# Side-chain edits in a minibinder against a dinitrogenase cofactor biosynthesis domain protein

The target is the dinitrogenase iron-molybdenum cofactor biosynthesis domain-containing protein from Alicyclobacillus sp. SO9.

Target sequence: MQHMKIAAVIGTDNTTIRPLVEGPVIRIRDTETGEQTELENPGVKAVRGRRIAVVQEMLKHNVDVVIAPPTTFCSHSYQVARQKGIRFWNLESGTKWDDAWKADIPDASAFDTEIAPERLASHHHHH

Starting minibinder, 63 residues: MTEEWKRLKKKYARGFRLAREYLTEDQALFLLEYVEEDKQRGEVKGDPNDEILRQAMYWAEDR

A model of the two together, with the target as the first chain:
């Protein structure tokens, strides 16, 4: 087992993995120790660069892999995360945190280095 | 503020000042770091200060 920190944004139901700005909590699990930590998600209150703020917070906590159901990242946040070396665990919409961990965790080399364009959020926002 | 962030702020002072019109200080410093790394990969065309502004406007669209 490689030592990795895997993170997701968790929705208000405290279990469902959600897009970067659609949940109050960032949850991180260390694959070697099993330690789990939770952070307040800065993307909830950010006015601009919301998903970037989430990525920055994850990087501050040494996250290696982000669980990324469709629409988790927009193109902006994806490009930043990818450049910073974050890998993606491309799971499906509605995946629950505990269910993700029931599967065998792939080797670090098996996590995706990219997100398919059709899985990225459309970033046309309304003022 | 890290020593690397201080260095980049000085190196790209114009870009930082312009980015601050769109982003918080922490975000703008993170952006300087991002553009510096992208420049080192050969992905920045032209003046890095102009790229910093372009990216700041792009990042700010995420509301």
């Amino acid at each position: 087992m490689q030592h990795m920190k895997i993170a997701a944004v968790i929705g208000t139901d405290n279990t469902t993995i959600r897009p970067l700005v659609e949940g109050p909590v960032i949850r991180i699990r260390d694959t070697e120790t099993g330690e789990q930590t939770e952070l307040e998600n800065p993307g909830v209150k950010a006015v601009r660069g919301r998903r970037i703020a989430v990525v920055q917070e994850m990087l501050k906590h040494n996250v290696d892999v982000v669980i990324a159901p469709p629409t988790t990242f927009c193109s902006h946040s994806y490009q930043v995360a990818r450049q910073k070396g974050i890998r993606f665990w491309n799971l499906e919409s509605g995946t629950k945190w505990d269910d993700a961990w029931k599967a065998d965790i792939p080797d670090a080399s098996a996590f995706d280095t990219e997100i398919a364009p059709e899985r990225l959020a459309s970033h046309h926002h309304h003022h | 503020m890290t020593e690397e962030w201080k260095r980049l702020k000085k190196k790209y002072a114009r870009g930082f000042r312009l980015a601050r019109e769109y982003l918080t200080e922490d975000q703008a410093l993170f952006l300087l770091e991002y553009v510096e790394e992208d420049k080192q990969r050969g992905e920045v065309k032209g003046d890095p200060n102009d790229e910093i502004l372009r990216q700041a406007m792009y990042w700010a669209e995420d509301r």

Every structure and binding outcome described here is computed, and none comes from measurement.

Step 1. The edit Y22L, in the binder's second helix, is predicted to be beneficial. Tyrosine and leucine both only graze the target's Arg48, so direct contact does not explain the gain. Elsewhere, binder Arg41 settles against target Gln83 and binder Asp62 stops packing against target Gly49, which suggests an indirect effect. This variant becomes the parent, the best design so far and the basis for further edits.

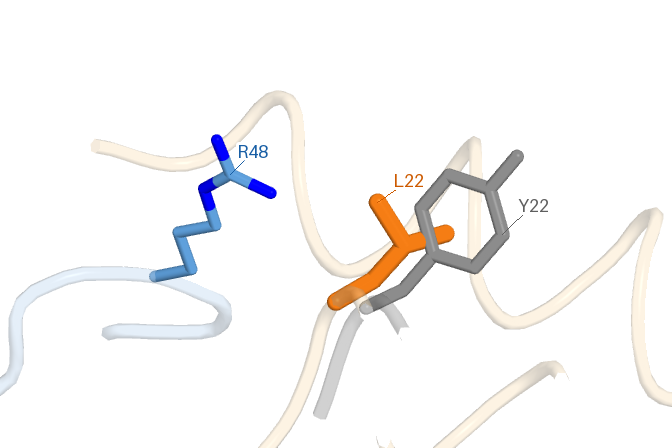
Y22L beside target Arg48, with the old side chain in gray, the new one in orange and the target's residues in blue. In every panel, a dashed line is a polar contact in that particular model; the description keeps to bonds found in a majority of the models.

Step 2. With E61R, in the fourth helix, the modelled interaction gets weaker. The glutamate brushes the target's His124 and His125, and the arginine brushes His127 instead, while binder Asp62 regains its packing against target Gly49. These contacts offer no clear reason for the cost of reversing the charge, and Glu61 stays.

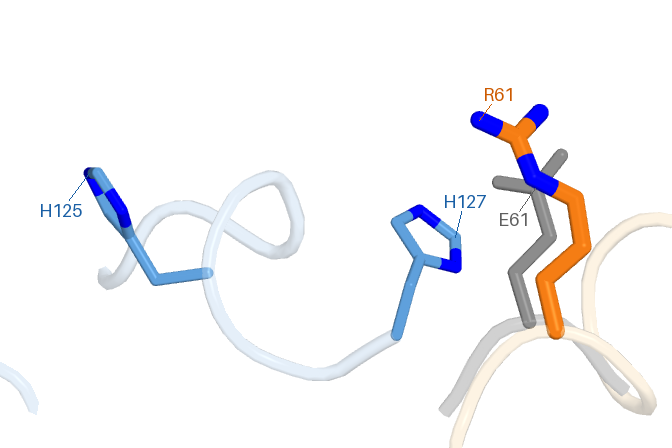
E61R with the target's His125 and His127.

Step 3. R41Y, in the third helix, is predicted to be strongly deleterious. The parent's Arg41 lies against target Gln83 and hydrogen-bonds to its backbone, whereas tyrosine finds no lasting contact. Binder Asp38 gains a hydrogen bond to Gln83, but binder Glu37 loses one. A rigid ring probably cannot follow the path of the long, flexible arginine, and the edit is dropped.

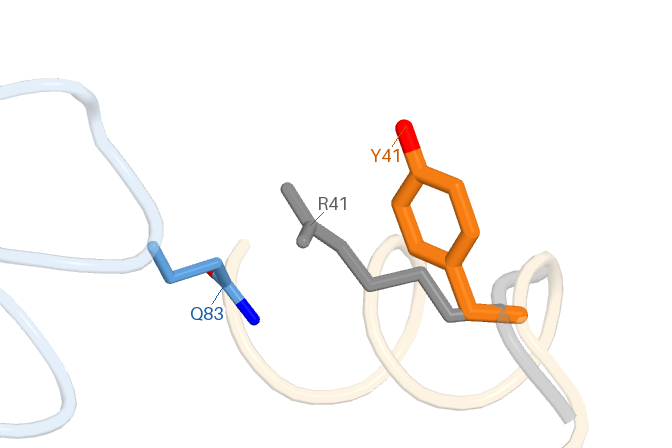
R41Y beside the target's Gln83.

Step 4. The Q27R variant, also altered in the third helix, is predicted to bind more weakly than the parent. Binder Gln27 hydrogen-bonds to the backbone of the target loop at Arg48 and Gly49. Arginine instead rests on the adjoining target helix at Ile52 and Ala53 and bonds to Gln56. The new contacts apparently do not repay the loss of the amide's hold on the loop, so glutamine is retained.

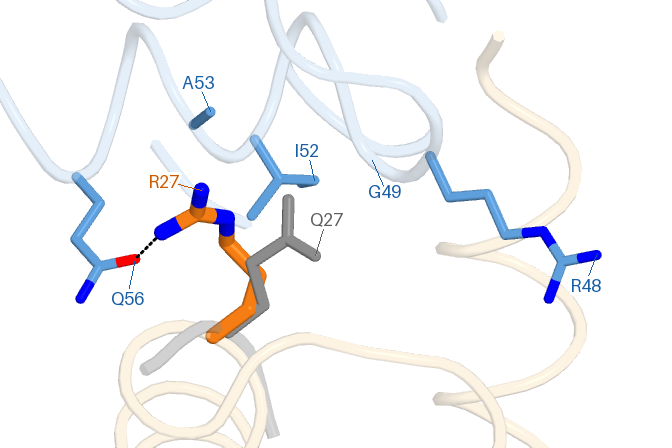
Q27R among target residues Arg48, Gly49, Ile52, Ala53 and Gln56.

Step 5. F30W makes the modelled interaction much weaker. In the parent, Phe30 projects from the third helix into a largely hydrophobic patch formed by the target's helical residues Ile52, Gln56, Leu59, Val80 and Lys84. With tryptophan the binder cannot be placed reliably, so its new contacts are unknown. The larger ring may simply not fit, and the parent stands.

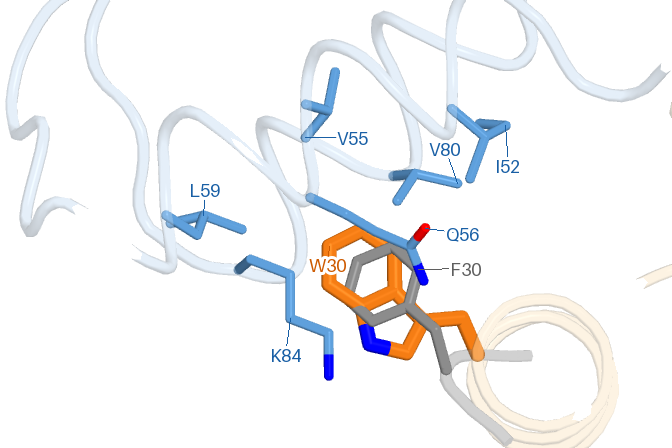
F30W with target residues Ile52, Val55, Gln56, Leu59, Val80 and Lys84.

Step 6. W59M, in the fourth helix, is predicted to be highly deleterious. Binder Trp59 covers target Ile52 and Val80, sharing them with binder Phe30, and its backbone bonds to that of target Gly49. The methionine variant yields no trustworthy arrangement of the complex and is discarded. Methionine is hydrophobic too, but its slender chain presumably cannot replace the broad, rigid face of the indole.

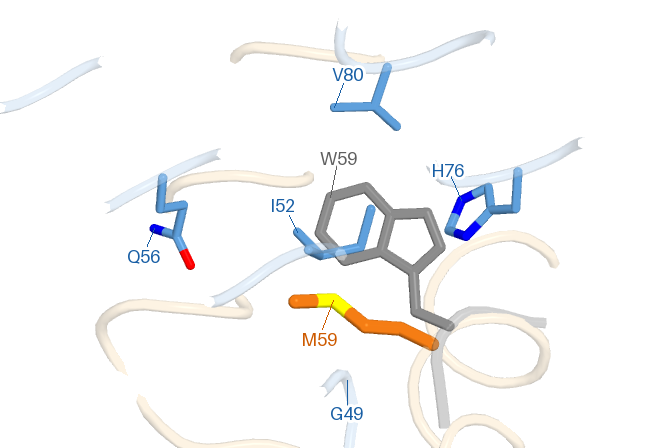
W59M with target residues Gly49, Ile52, Gln56, His76 and Val80.

Step 7. The third-helix pair D26Q+R41T is predicted to bind far more weakly. In the parent, the backbone of Asp26 bonds to target Gln56, and Arg41 engages target Gln83. The variant's position on the target is uncertain. Losing the arginine is a plausible cause, given step 3, but the two edits cannot be separated and neither is kept.

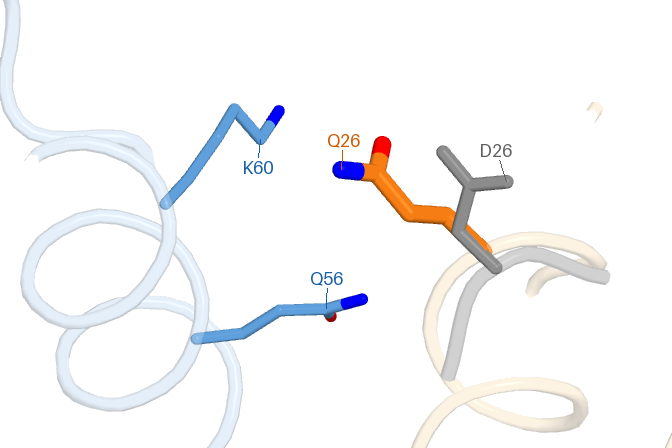
D26Q near the target's Gln56 and Lys60.

Step 8. Under Y58T, in the fourth helix, the modelled interaction gets weaker. Threonine packs against the target's His76, as tyrosine does, so the contacts leave the decline unexplained. A small polar side chain may offer the histidine ring a poorer surface. The parent keeps Tyr58.

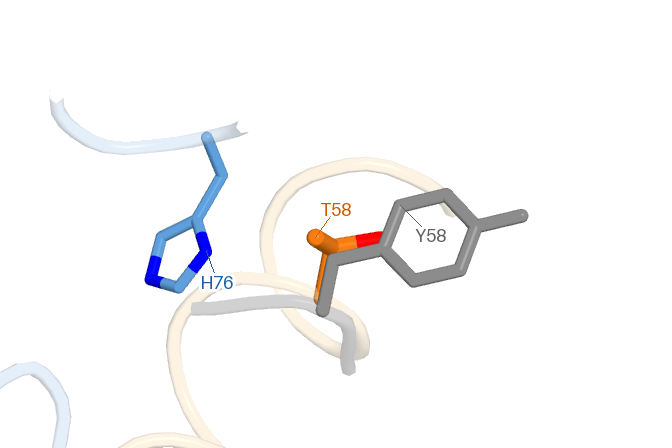
Y58T beside the target's His76.

Step 9. Y34T+D62Q is predicted to be severely deleterious. Binder Tyr34, in the third helix, lies against target Val80 and Gln83. Binder Asp62, in the terminal loop, hydrogen-bonds along the target backbone from Gly49 to Arg51 and forms a salt bridge with Arg51. The edits remove an aromatic ring and a negative charge together, and no dependable binding mode remains. Either loss could be responsible, and both edits are set aside.

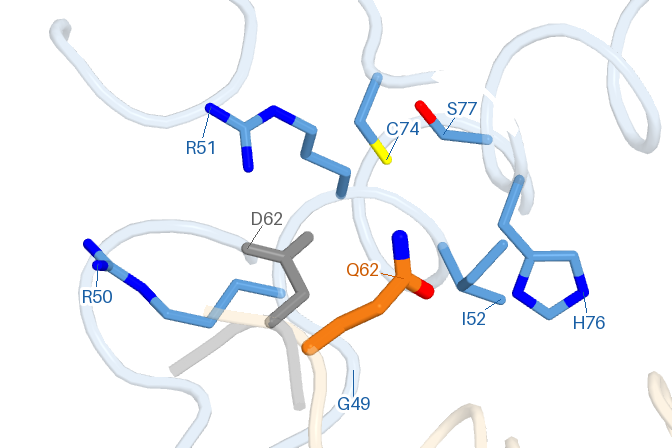
D62Q with target residues Gly49 to Ile52, Cys74, His76 and Ser77.

Step 10. With E33K, in the third helix, the design is predicted to bind more weakly. The parent's Glu33 forms a salt bridge with target Lys84, which the new lysine hardly reaches. Exchanging an attraction for a pairing of like charges is the likely cost, and the glutamate stays.

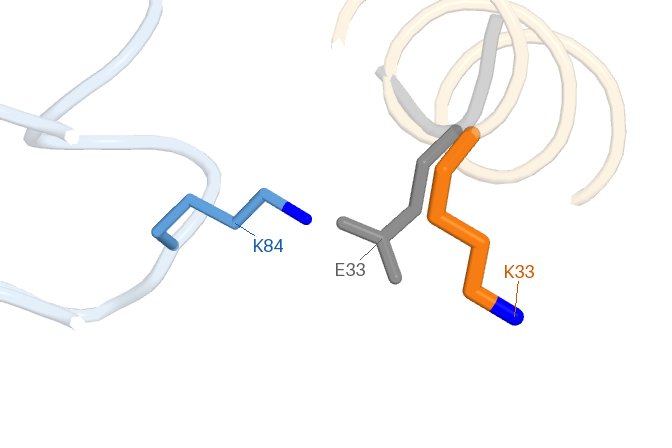
E33K beside the target's Lys84.

Step 11. F30V leaves the modelled interaction far weaker. The variant has no well-defined placement, but valine is probably too short to span the target patch from Ile52 to Lys84 that phenylalanine covers. Together with step 5, this suggests a site that is selective about size and shape. Phe30 remains in the parent.

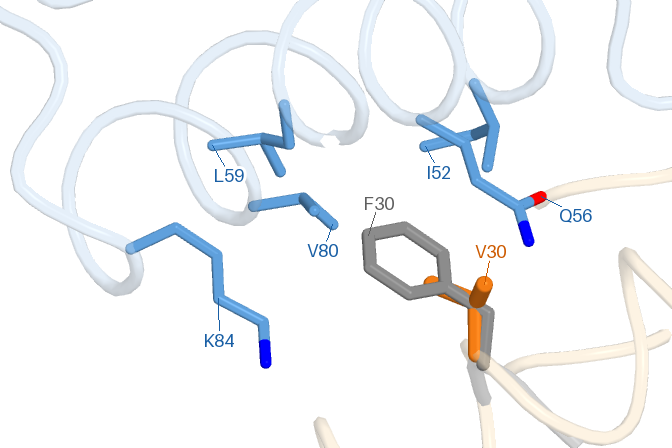
F30V laid onto the parent's pose, with target residues Ile52, Gln56, Leu59, Val80 and Lys84.

Step 12. The combination L22D+F30L is predicted to be strongly deleterious. It puts a charge where leucine skims target Arg48 and removes the aromatic ring from the target's hydrophobic patch, and the complex can no longer be modelled with confidence. The result agrees with the other replacements of binder Phe30, although the aspartate may also contribute. Neither edit is carried forward.

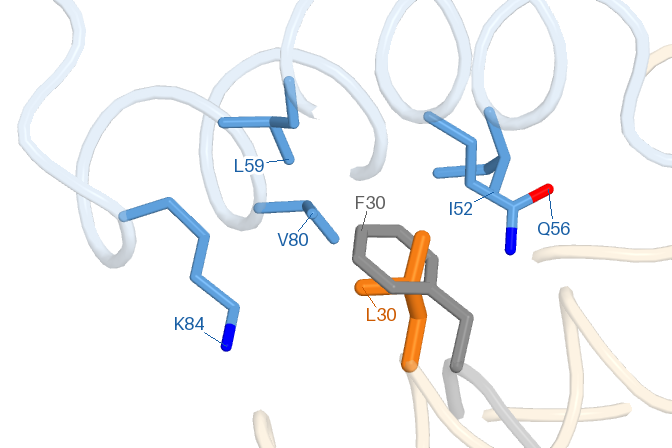
F30L with target residues Ile52, Gln56, Leu59, Val80 and Lys84.

Step 13. The variant W5Q+Y58V is predicted to bind more tightly. In the binder's first helix, Trp5 only grazes target Gln56 and Gln5 makes no persistent contact, while Val58 preserves the packing against target His76. Binder Asp26 gains a hydrogen bond to target Gln56 and a salt bridge with target Lys60, and binder Asp62 now also meets His76. The bridge from binder Glu33 to target Lys84 is lost. Valine resembles threonine in shape but is nonpolar, which may suit this position, though neither edit can be credited alone. Both enter the new parent.

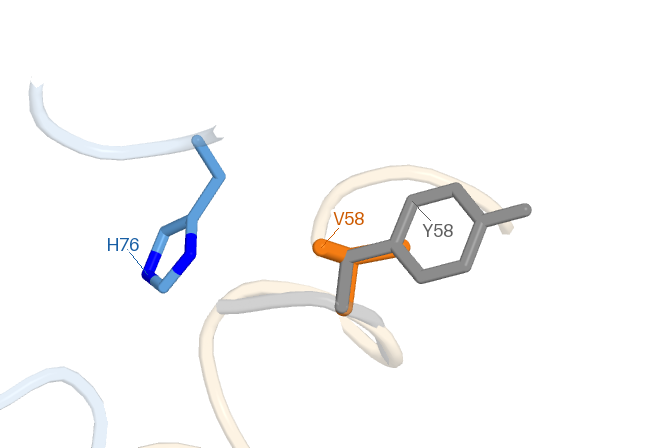
Y58V beside the target's His76.

Step 14. Y34F is predicted to be deleterious. Phenylalanine keeps the tyrosine's packing against target Val80 and Gln83, and its backbone still bonds to Gln83. The only contact lost lies elsewhere, between binder Asp62 and target His76. The hydroxyl thus seems to matter for a reason the local contacts do not reveal, and tyrosine is retained.

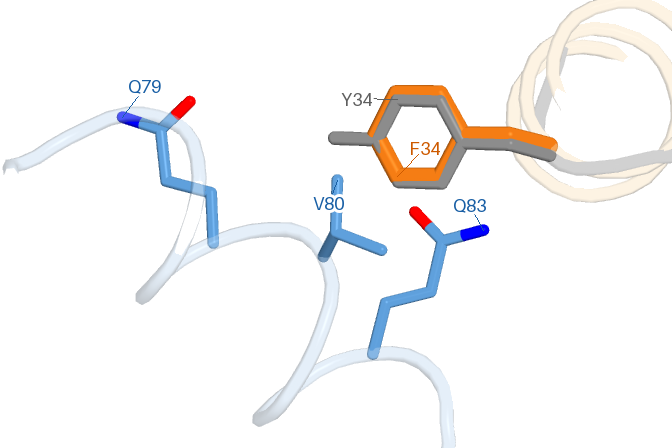
Y34F with the target's Gln79, Val80 and Gln83.

Step 15. With L22A the modelled interaction gets much weaker. Alanine, like leucine, makes only glancing contact with target Arg48. Binder Tyr34 gains a hydrogen bond to target Gln83, and binder Asp62 loses its packing against target His76, but these shifts hardly account for so large a decline. Since leucine fares better than both tyrosine and alanine, its size may suit the packing of the binder's own helices. Leucine stays.

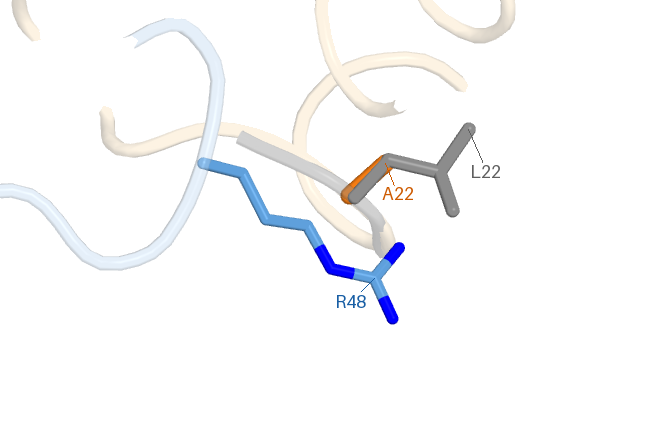
L22A beside the target's Arg48.

Step 16. D38E, in the third helix, is predicted to be beneficial. Aspartate scarcely reaches target Gln83, whereas glutamate hydrogen-bonds to it, and binder Glu37 gives up its own bond to that residue. The extra methylene probably lets the same charged group bond with better geometry. The edit is carried forward.

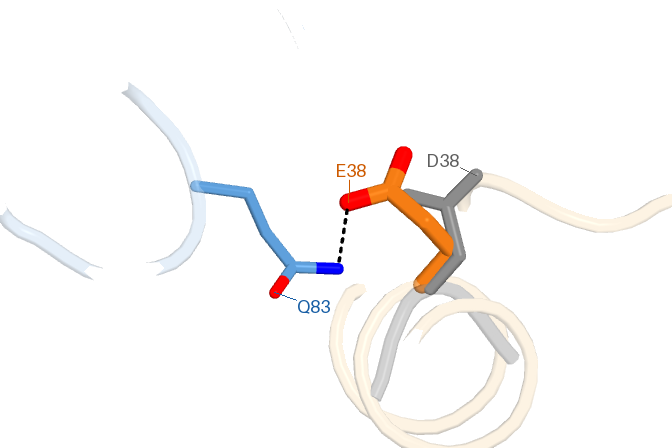
D38E beside the target's Gln83.

The best design overall is W5Q+Y22L+D38E+Y58V. Its interface is modelled with confidence, and it is predicted to bind far more tightly than the starting minibinder.

Final sequence: MTEEQKRLKKKYARGFRLARELLTEDQALFLLEYVEEEKQRGEVKGDPNDEILRQAMVWAEDR

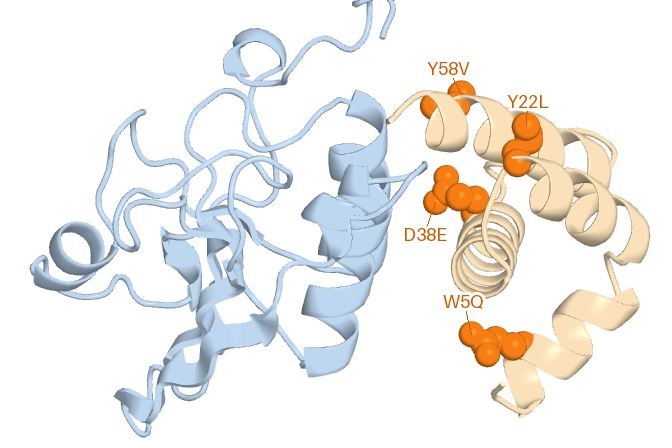
The final complex, with the target in pale blue, the binder in pale orange and the side chains changed by W5Q+Y22L+D38E+Y58V as orange spheres.

Against this target, the predictions favor a binder with an aromatic center, in which Phe30 and Trp59 cover the hydrophobic surface around target Ile52 and Val80. On one side, they favor binder Gln27 bonding to the target loop backbone, with binder Asp62 paired with target Arg51, although that aspartate is never edited alone. On the other, they favor binder Tyr34 and the long polar side chains of Glu38 and Arg41 around target Gln83, with acidic residues near target Lys84, where binder Glu37 supplies the final salt bridge. Leucine is preferred at binder position 22 despite its marginal contact, and valine serves at 58 when accompanied by glutamine at 5.

The predictions disfavor resizing the binder's Phe30, replacing its Trp59 with methionine, and introducing positive charge at positions 27, 33 or 61. They also argue against alanine at 22, phenylalanine at 34, tyrosine at 41 and threonine at 58. The predicted gains all come from edits around the aromatic center that leave the center itself intact.